# Side-chain substitutions in a minibinder against ribose 5-phosphate isomerase B

A leucine on a surface helix of bacterial ribose 5-phosphate isomerase B, with aromatic, polar and acidic residues nearby, marked the site approached by a 70-residue minibinder. All structures and outcomes described here were computational predictions, and none was measured in an assay.

Target sequence: MKIAIAADHAGRELKSYVIDFLTLTNHQVLDYGVAADSSASVDYPDYADIVASEVSTGRCDRGILICGTGIGMCITANKFPGVRAAVVNDEFTARMSRAHNDSNIMCLGSRIVNYQRAIDFVKIWLAAECEEGRHRSRIGKVTAIEKRLSQ

Starting binder sequence: GPTAEELIGPVELMVPHMDKKYAKQARKLLYKLKRAVARGRAADTARYMRQLVQVVKEAAESQRRQYEQQ

The two are predicted to dock like this:
């Protein structure tokens, strides 16, 4: 699977571990920064913009965004057509964001989840499939809102 | 950084995907790390953690190069 990933300063170390896991589990990873050793001040919307664009255009299958809480990344990413970003804080939200919401961008808070939990959530999120039926119908309603407002 | 206990689980998930050379090194270090943790050997724990992280990084870099050559 082709996965775009980015983090701000708060998420840069966690990002490095997630990249290693994805690489070793046979995913192609596109790392849009920030670099693990960077001391530069960075704005999380700039990185969310890049990753959300890659998912929105279909250049990448999925995205992973990491900041202090994951919330700002999620808000920014959801401005992009076709993006369904979700903040993941536990095994349940990792699974349900896929199973019920067909999320294509996962947002992690480095201040909220540790290394082990983040890797567990990535594994669950990548393995879970969106359930057919009413969940697909509801996602269709979300898509319809987006299309109407883009006119 | 992760604690030893936070690192063990994720690395165990990665080992089956590593090239055989790195998988063998990682399994040996996991065994040593688990023993050091169980026995409260802080210096050994720190040393095996650093070695294990390095093996994971080398395995990931090696696999990335193979992918890029395809």
């Amino acid at each position: 699977m082709k996965i775009a990933i980015a983090a701000d300063h708060a998420g840069r170390e966690l990002k490095s571990y997630v990249i290693d896991f994805l690489t070793l589990t046979n995913h192609q990873v596109l790392d849009y920064g920030v670099a693990a050793d960077s001391s530069a001040s960075v704005d999380y919307p700039d990185y969310a913009d890049i990753v959300a664009s890659e998912v929105s255009t279909g250049r990448c299958d999925r995205g992973i965004l990491i900041c202090g809480t994951g919330i700002g990344m999620c808000i920014t990413a959801n401005k992009f057509p076709g993006v369904r970003a979700a903040v993941v804080n536990d095994e349940f939200t990792a699974r349900m964001s896929r199973a019920h919401n067909d999320s294509n961008i996962m947002c992690l808070g480095s201040r909220i989840v540790n290394y082990q939990r983040a890797i567990d959530f990535v594994k669950i999120w990548l393995a879970a499939e969106c359930e057919e039926g009413r969940h697909r119908s509801r996602i269709g309603k979300v898509t319809a809102i987006e299309k109407r407002l883009s006119q | 950084g992760p604690t030893a206990e936070e690192l063990i689980g994720p690395v165990e998930l990665m080992v089956p995907h590593m090239d055989k050379k790195y998988a063998k090194q990682a399994r040996k270090l996991l065994y040593k790390l688990k023993r050091a943790v169980a026995r409260g050997r802080a210096a050994d724990t720190a040393r095996y953690m650093r070695q294990l992280v390095q093996v994971v990084k080398e395995a990931a870099e090696s696999q990335r190069r193979q992918y890029e050559q395809q």

In the starting complex, that leucine, target Leu24, was surrounded by binder Met14 and His17 from helix 1, Met18 from the following loop, and Ala60 and Gln63 from helix 3. The binder's N-terminal portion lay against target Tyr17 and a stretch from Asn114 to Ile119. Each variant was made from, and compared with, the best design so far, called the template.

1. The substitution A59I enlarged an alanine on binder helix 3 that only grazed target Leu24. The variant was far less likely to bind, by the model, and was set aside. It could not be placed reliably on the target, perhaps because a branched side chain did not fit at this position.

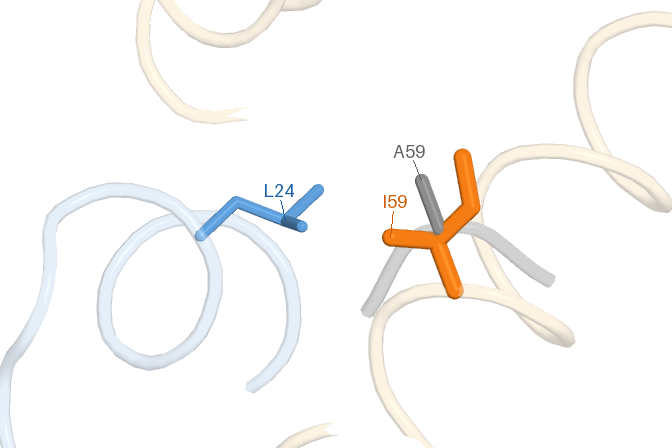
A59I beside target Leu24, with the old side chain in gray, the new one in orange and the target in blue. The close-ups each come from a single predicted structure, whose polar contacts are dashed; the discussion ignores those that don't recur across predictions.

2. M18L replaced the binder's loop methionine, which rested on target Leu24. Predicted affinity was essentially unchanged, and the template was retained. Leucine kept the Leu24 contact, suggesting that a hydrophobic side chain of similar size could do the same job. Elsewhere, binder Met14 gained contact with target Tyr17 and Asp20, while binder Pro10 left target Ile119 and binder Tyr67 lost its hydrogen bond to target Gln28.

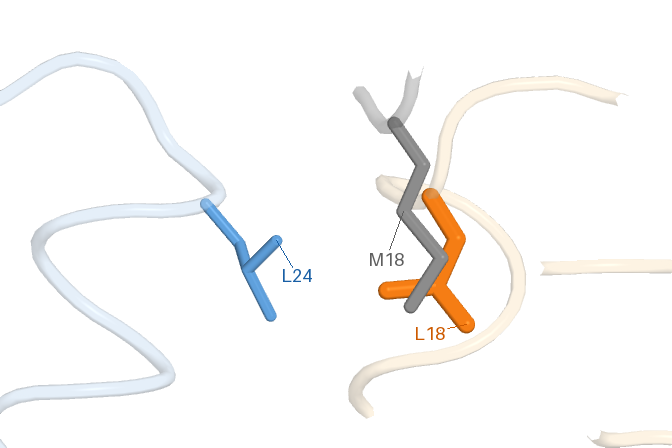
M18L beside target Leu24.

3. E6R/A60E changed a helix 1 glutamate that touched target Asn114 and a helix 3 alanine that lay against target Asp20, Thr23 and Leu24. The pair brought a large predicted loss and was dropped. No dependable binding arrangement emerged. A glutamate crowded against the like-charged Asp20 was a plausible cause, although neither substitution was tested alone.

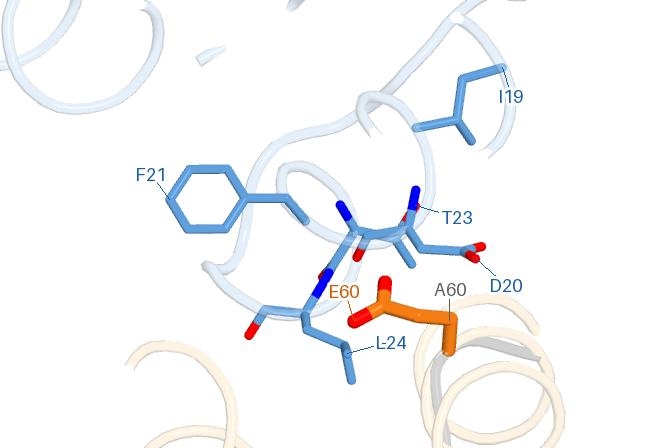
A60E, with the variant laid onto the template's pose, near target Ile19, Asp20, Phe21, Thr23 and Leu24.

4. K57R/Q63R altered binder helix 3. Lys57 had only brushed target Ser16 and Asp20, whereas Gln63 had rested on target Leu24 and hydrogen-bonded to Asn26 and the backbone of Thr23 and Leu24. The variant was superior by the score and became the template. Binder Arg57 formed a salt bridge with Asp20, and Arg63 lay against Thr23 while keeping hydrogen bonds to Asn26 and the Leu24 backbone. Binder Tyr67 lost contact with target Gln28. The new charge pair may have helped, but the contributions of the two arginines could not be separated.

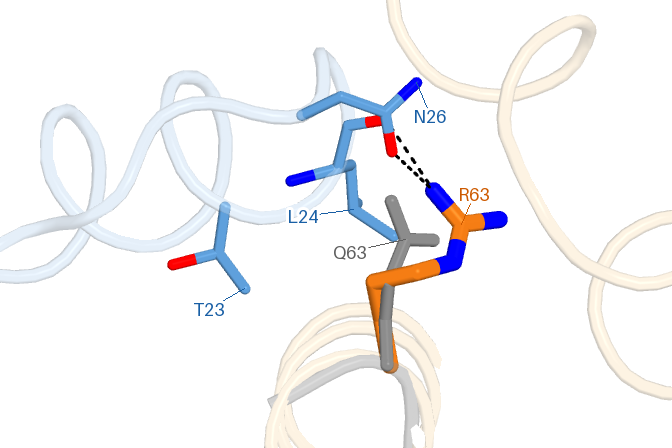
Q63R with target Thr23, Leu24 and Asn26.

5. G1R/A59W replaced the binder's first residue, whose backbone hydrogen-bonded to target Glu13, and the alanine at the margin of target Leu24. Together they were expected to hurt binding greatly, and neither was kept. The model found no convincing complex. The result with A59I made bulk at position 59 the likelier cause, without excluding an effect of the arginine.

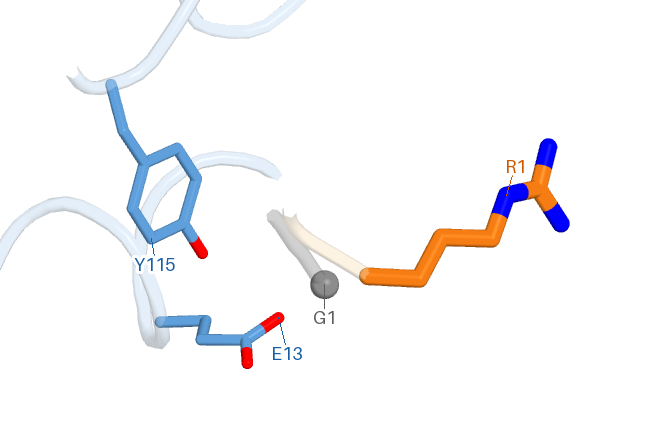
G1R, with the variant laid onto the template's pose, near target Glu13 and Tyr115.

6. M14W put tryptophan in place of the helix 1 methionine that nestled against target Phe21 and Leu24. Predicted affinity was much lower, so methionine stayed. The variant's position on the target was uncertain. A flexible methionine can adapt to a hydrophobic surface, and the broad, rigid indole probably could not fit the same space.

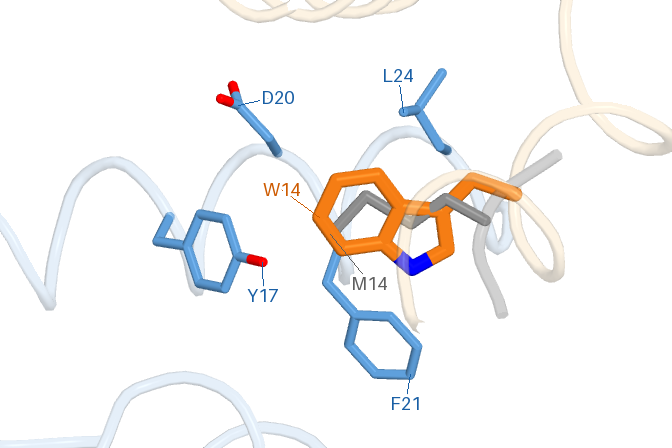
M14W with target Tyr17, Asp20, Phe21 and Leu24.

7. V53R lengthened a helix 3 side chain that had scarcely reached target Tyr17. The result was a large predicted gain, and the variant became the template. Binder Arg53 lay against Tyr17, hydrogen-bonded to target Ser16 and took over from binder Arg57 as the salt-bridge partner of target Asp20. Among other shifts, binder Met14 gained contact with Tyr17 and Asp20. Arginine apparently engaged polar groups to which the short, nonpolar valine could offer nothing.

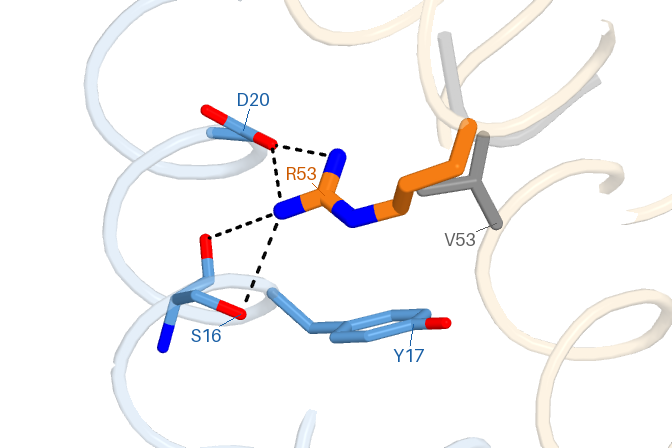
V53R with target Ser16, Tyr17 and Asp20.

8. R53K exchanged that arginine, with its contacts to target Ser16, Tyr17 and Asp20, for another positive residue. The variant was far inferior by the score and was discarded. Lysine made only glancing contact with target Glu13 and Tyr17, with no hydrogen bond or salt bridge. Charge alone thus seemed insufficient, perhaps because lysine lacked the reach and hydrogen-bonding geometry of arginine.

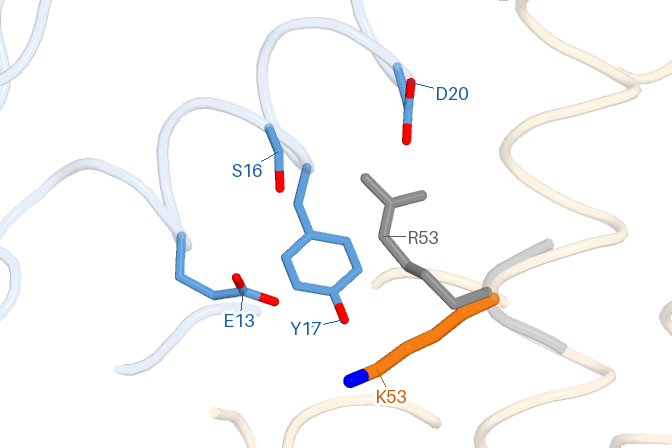
R53K with target Glu13, Ser16, Tyr17 and Asp20.

9. R53H placed a polar ring where the binder's arginine had spanned target Ser16, Tyr17 and Asp20. By the model, this variant was about as likely to bind as the template, which kept its arginine. Histidine formed a hydrogen bond to Tyr17 but no salt bridge. Taken with the lysine result, this suggested that a well-placed hydrogen bond mattered more here than a positive charge.

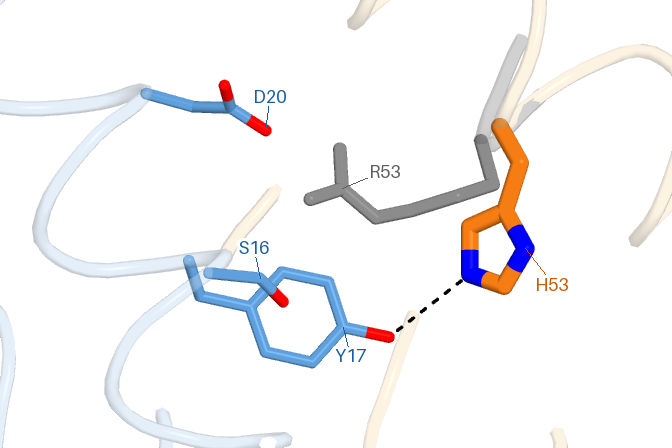
R53H with target Ser16, Tyr17 and Asp20.

10. R63I removed the helix 3 arginine that lay on target Thr23 and Leu24 and hydrogen-bonded to Asn26 and the Leu24 backbone. Predicted affinity fell, and the substitution was not kept. Isoleucine retained only the Thr23 contact, and contacts around binder helix 1 also shifted. The end of the target helix probably favored a hydrogen-bond donor, which both glutamine and arginine had supplied.

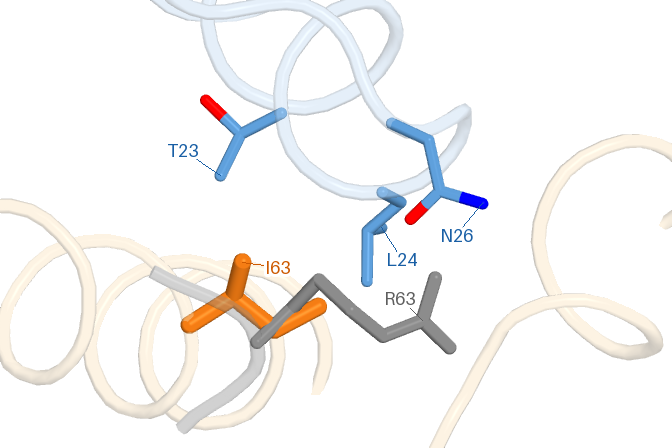
R63I with target Thr23, Leu24 and Asn26.

11. L13E introduced an acid on binder helix 1, where leucine had rested against target Ile119. The change was expected to hurt, and leucine was retained. Glutamate formed a salt bridge with target Lys123, but it also sat close to target Asp120 and gave up the Ile119 contact. Repulsion and lost hydrophobic packing likely outweighed the new charge pair.

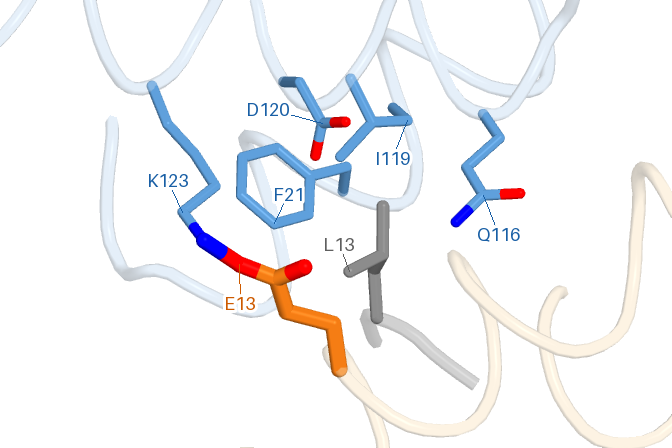
L13E with target Phe21, Gln116, Ile119, Asp120 and Lys123.

12. R64E reversed the charge of a helix 3 residue that leaned on target Thr23. This variant was inferior by the score and left the template unchanged. The shorter glutamate hardly reached Thr23. Lost packing may have been responsible, possibly along with added negative charge facing a helix that carried target Asp20.

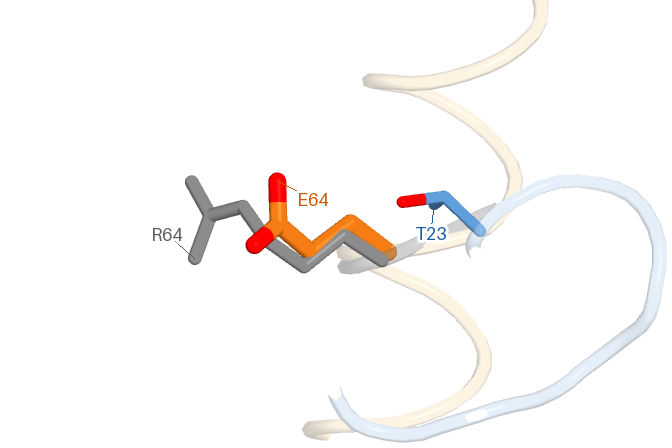
R64E beside target Thr23.

13. R53W substituted a large aromatic residue for the binder arginine that engaged target Ser16, Tyr17 and Asp20. A large predicted loss followed, and arginine stayed. Tryptophan lay against Tyr17 without hydrogen-bonding to the target, and binder Arg57 recovered its salt bridge to Asp20. Like valine and lysine, tryptophan lacked the hydrogen bonding seen with arginine and histidine, and packing apparently could not replace it.

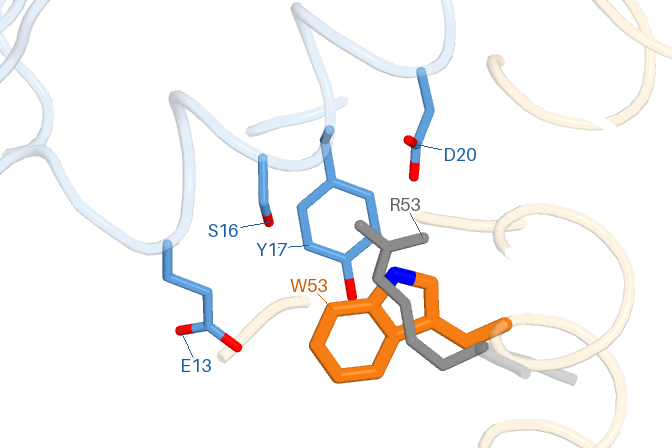
R53W with target Glu13, Ser16, Tyr17 and Asp20.

14. M18W enlarged the binder's loop methionine next to target Leu24. The model judged binding much less likely, and the variant was dropped. No reliable complex was obtained. Since leucine had been tolerated here, the size or shape of tryptophan was the probable obstacle.

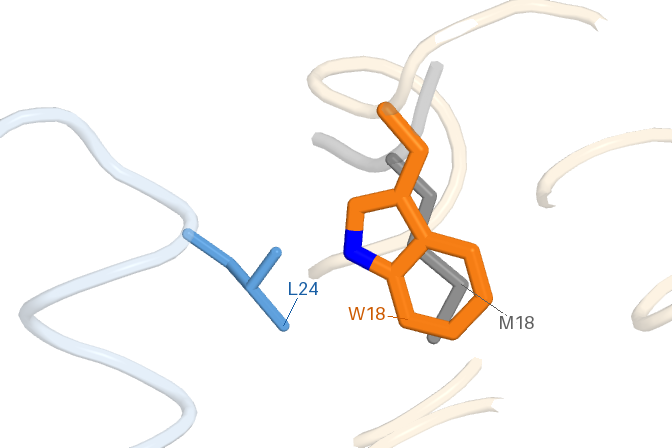
M18W beside target Leu24.

15. A60R replaced the helix 3 alanine that sat against target Asp20 and Thr23. Predicted affinity was lower, so alanine remained. The new arginine kept both contacts and formed a salt bridge with Asp20. Binder Arg53, however, lost its own bridge, its hydrogen bond to target Ser16 and its packing against target Tyr17, while gaining a hydrogen bond to that tyrosine. The arginines may have competed for Asp20, although the tolerance of histidine at position 53 argued against blaming the displaced bridge alone.

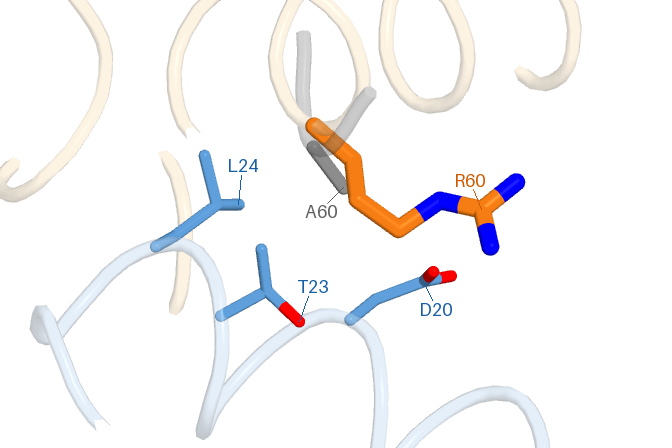
A60R with target Asp20, Thr23 and Leu24.

16. P10A removed a proline within binder helix 1 that contacted target Tyr17, Tyr115 and Gln116. The substitution was expected to help and was carried into the template. Alanine itself only skimmed target Tyr115, Gln116 and Ile119, so its own contacts did not explain the gain. Binder Glu6, Leu13 and Met14 gained contact with target Asn114, Asp120 and Ile119, respectively, while binder Pro2 left target Glu13 and Met14 left target Asp20. Alanine, which unlike proline has a backbone NH, may have let the helix settle more favorably.

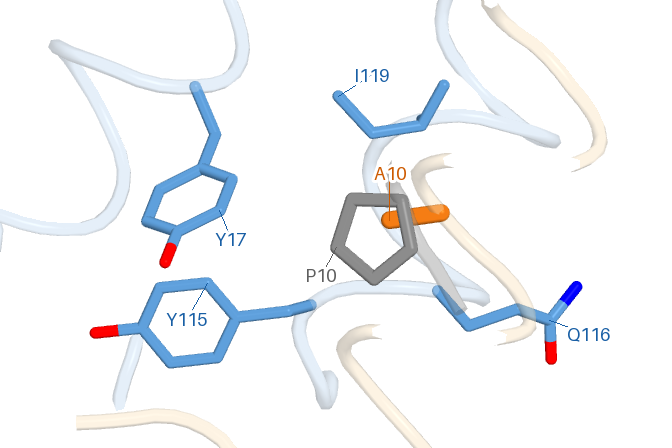
P10A with target Tyr17, Tyr115, Gln116 and Ile119.

17. V56N placed an amide where a helix 3 valine touched target Asp20. Predicted affinity stayed about the same, and valine was kept. Asparagine made only marginal contact with target Tyr17, Asp20 and Leu24, while binder Met14 regained Asp20 and binder Ala60 regained Leu24. Either the valine contributed little or these neighbors compensated.

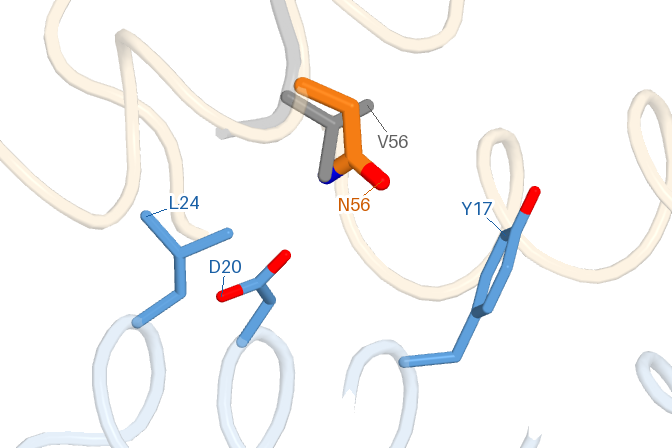
V56N with target Tyr17, Asp20 and Leu24.

The best design overall carried P10A/V53R/K57R/Q63R. It was far superior to the start by the score, and its interface was modelled with confidence.

Final binder sequence: GPTAEELIGAVELMVPHMDKKYAKQARKLLYKLKRAVARGRAADTARYMRQLRQVVREAAESRRRQYEQQ

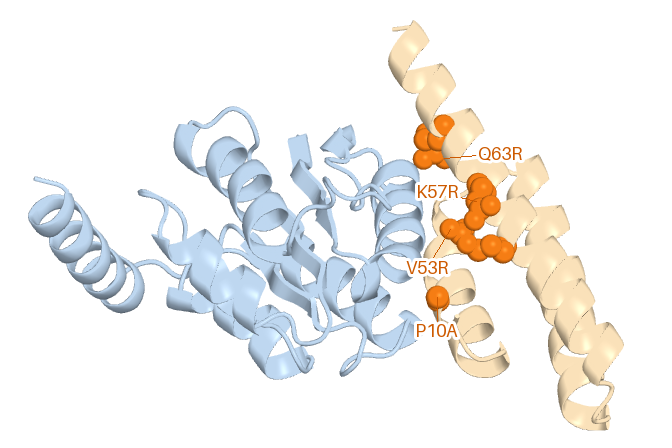
The final complex, with the target in pale blue, the binder in pale orange and the side chains that differ from the start as orange spheres.

Against this target, the predictions favored a close-fitting hydrophobic center flanked by hydrogen bonds. Binder Met14, His17 and Met18 covered target Leu24, with Met14 also reaching target Tyr17, Phe21 and Ile119, and binder Leu13 resting on Ile119. Medium-sized hydrophobic side chains suited binder positions 13, 14 and 18. Position 53 did best with arginine or histidine, which hydrogen-bonded to target Ser16 or Tyr17, and position 63 with a donor for target Asn26 and the Leu24 backbone. Alanine was preferred to proline at position 10 and arginine to glutamate at 64, while position 56 accepted valine or asparagine.

The predictions disfavored enlarging binder Ala59 or Ala60, placing tryptophan at 14, 18 or 53, using lysine at 53, and putting an acid at 13 beside target Asp120. An added salt bridge brought no predicted benefit where it displaced existing packing or disturbed a neighbor's polar contacts.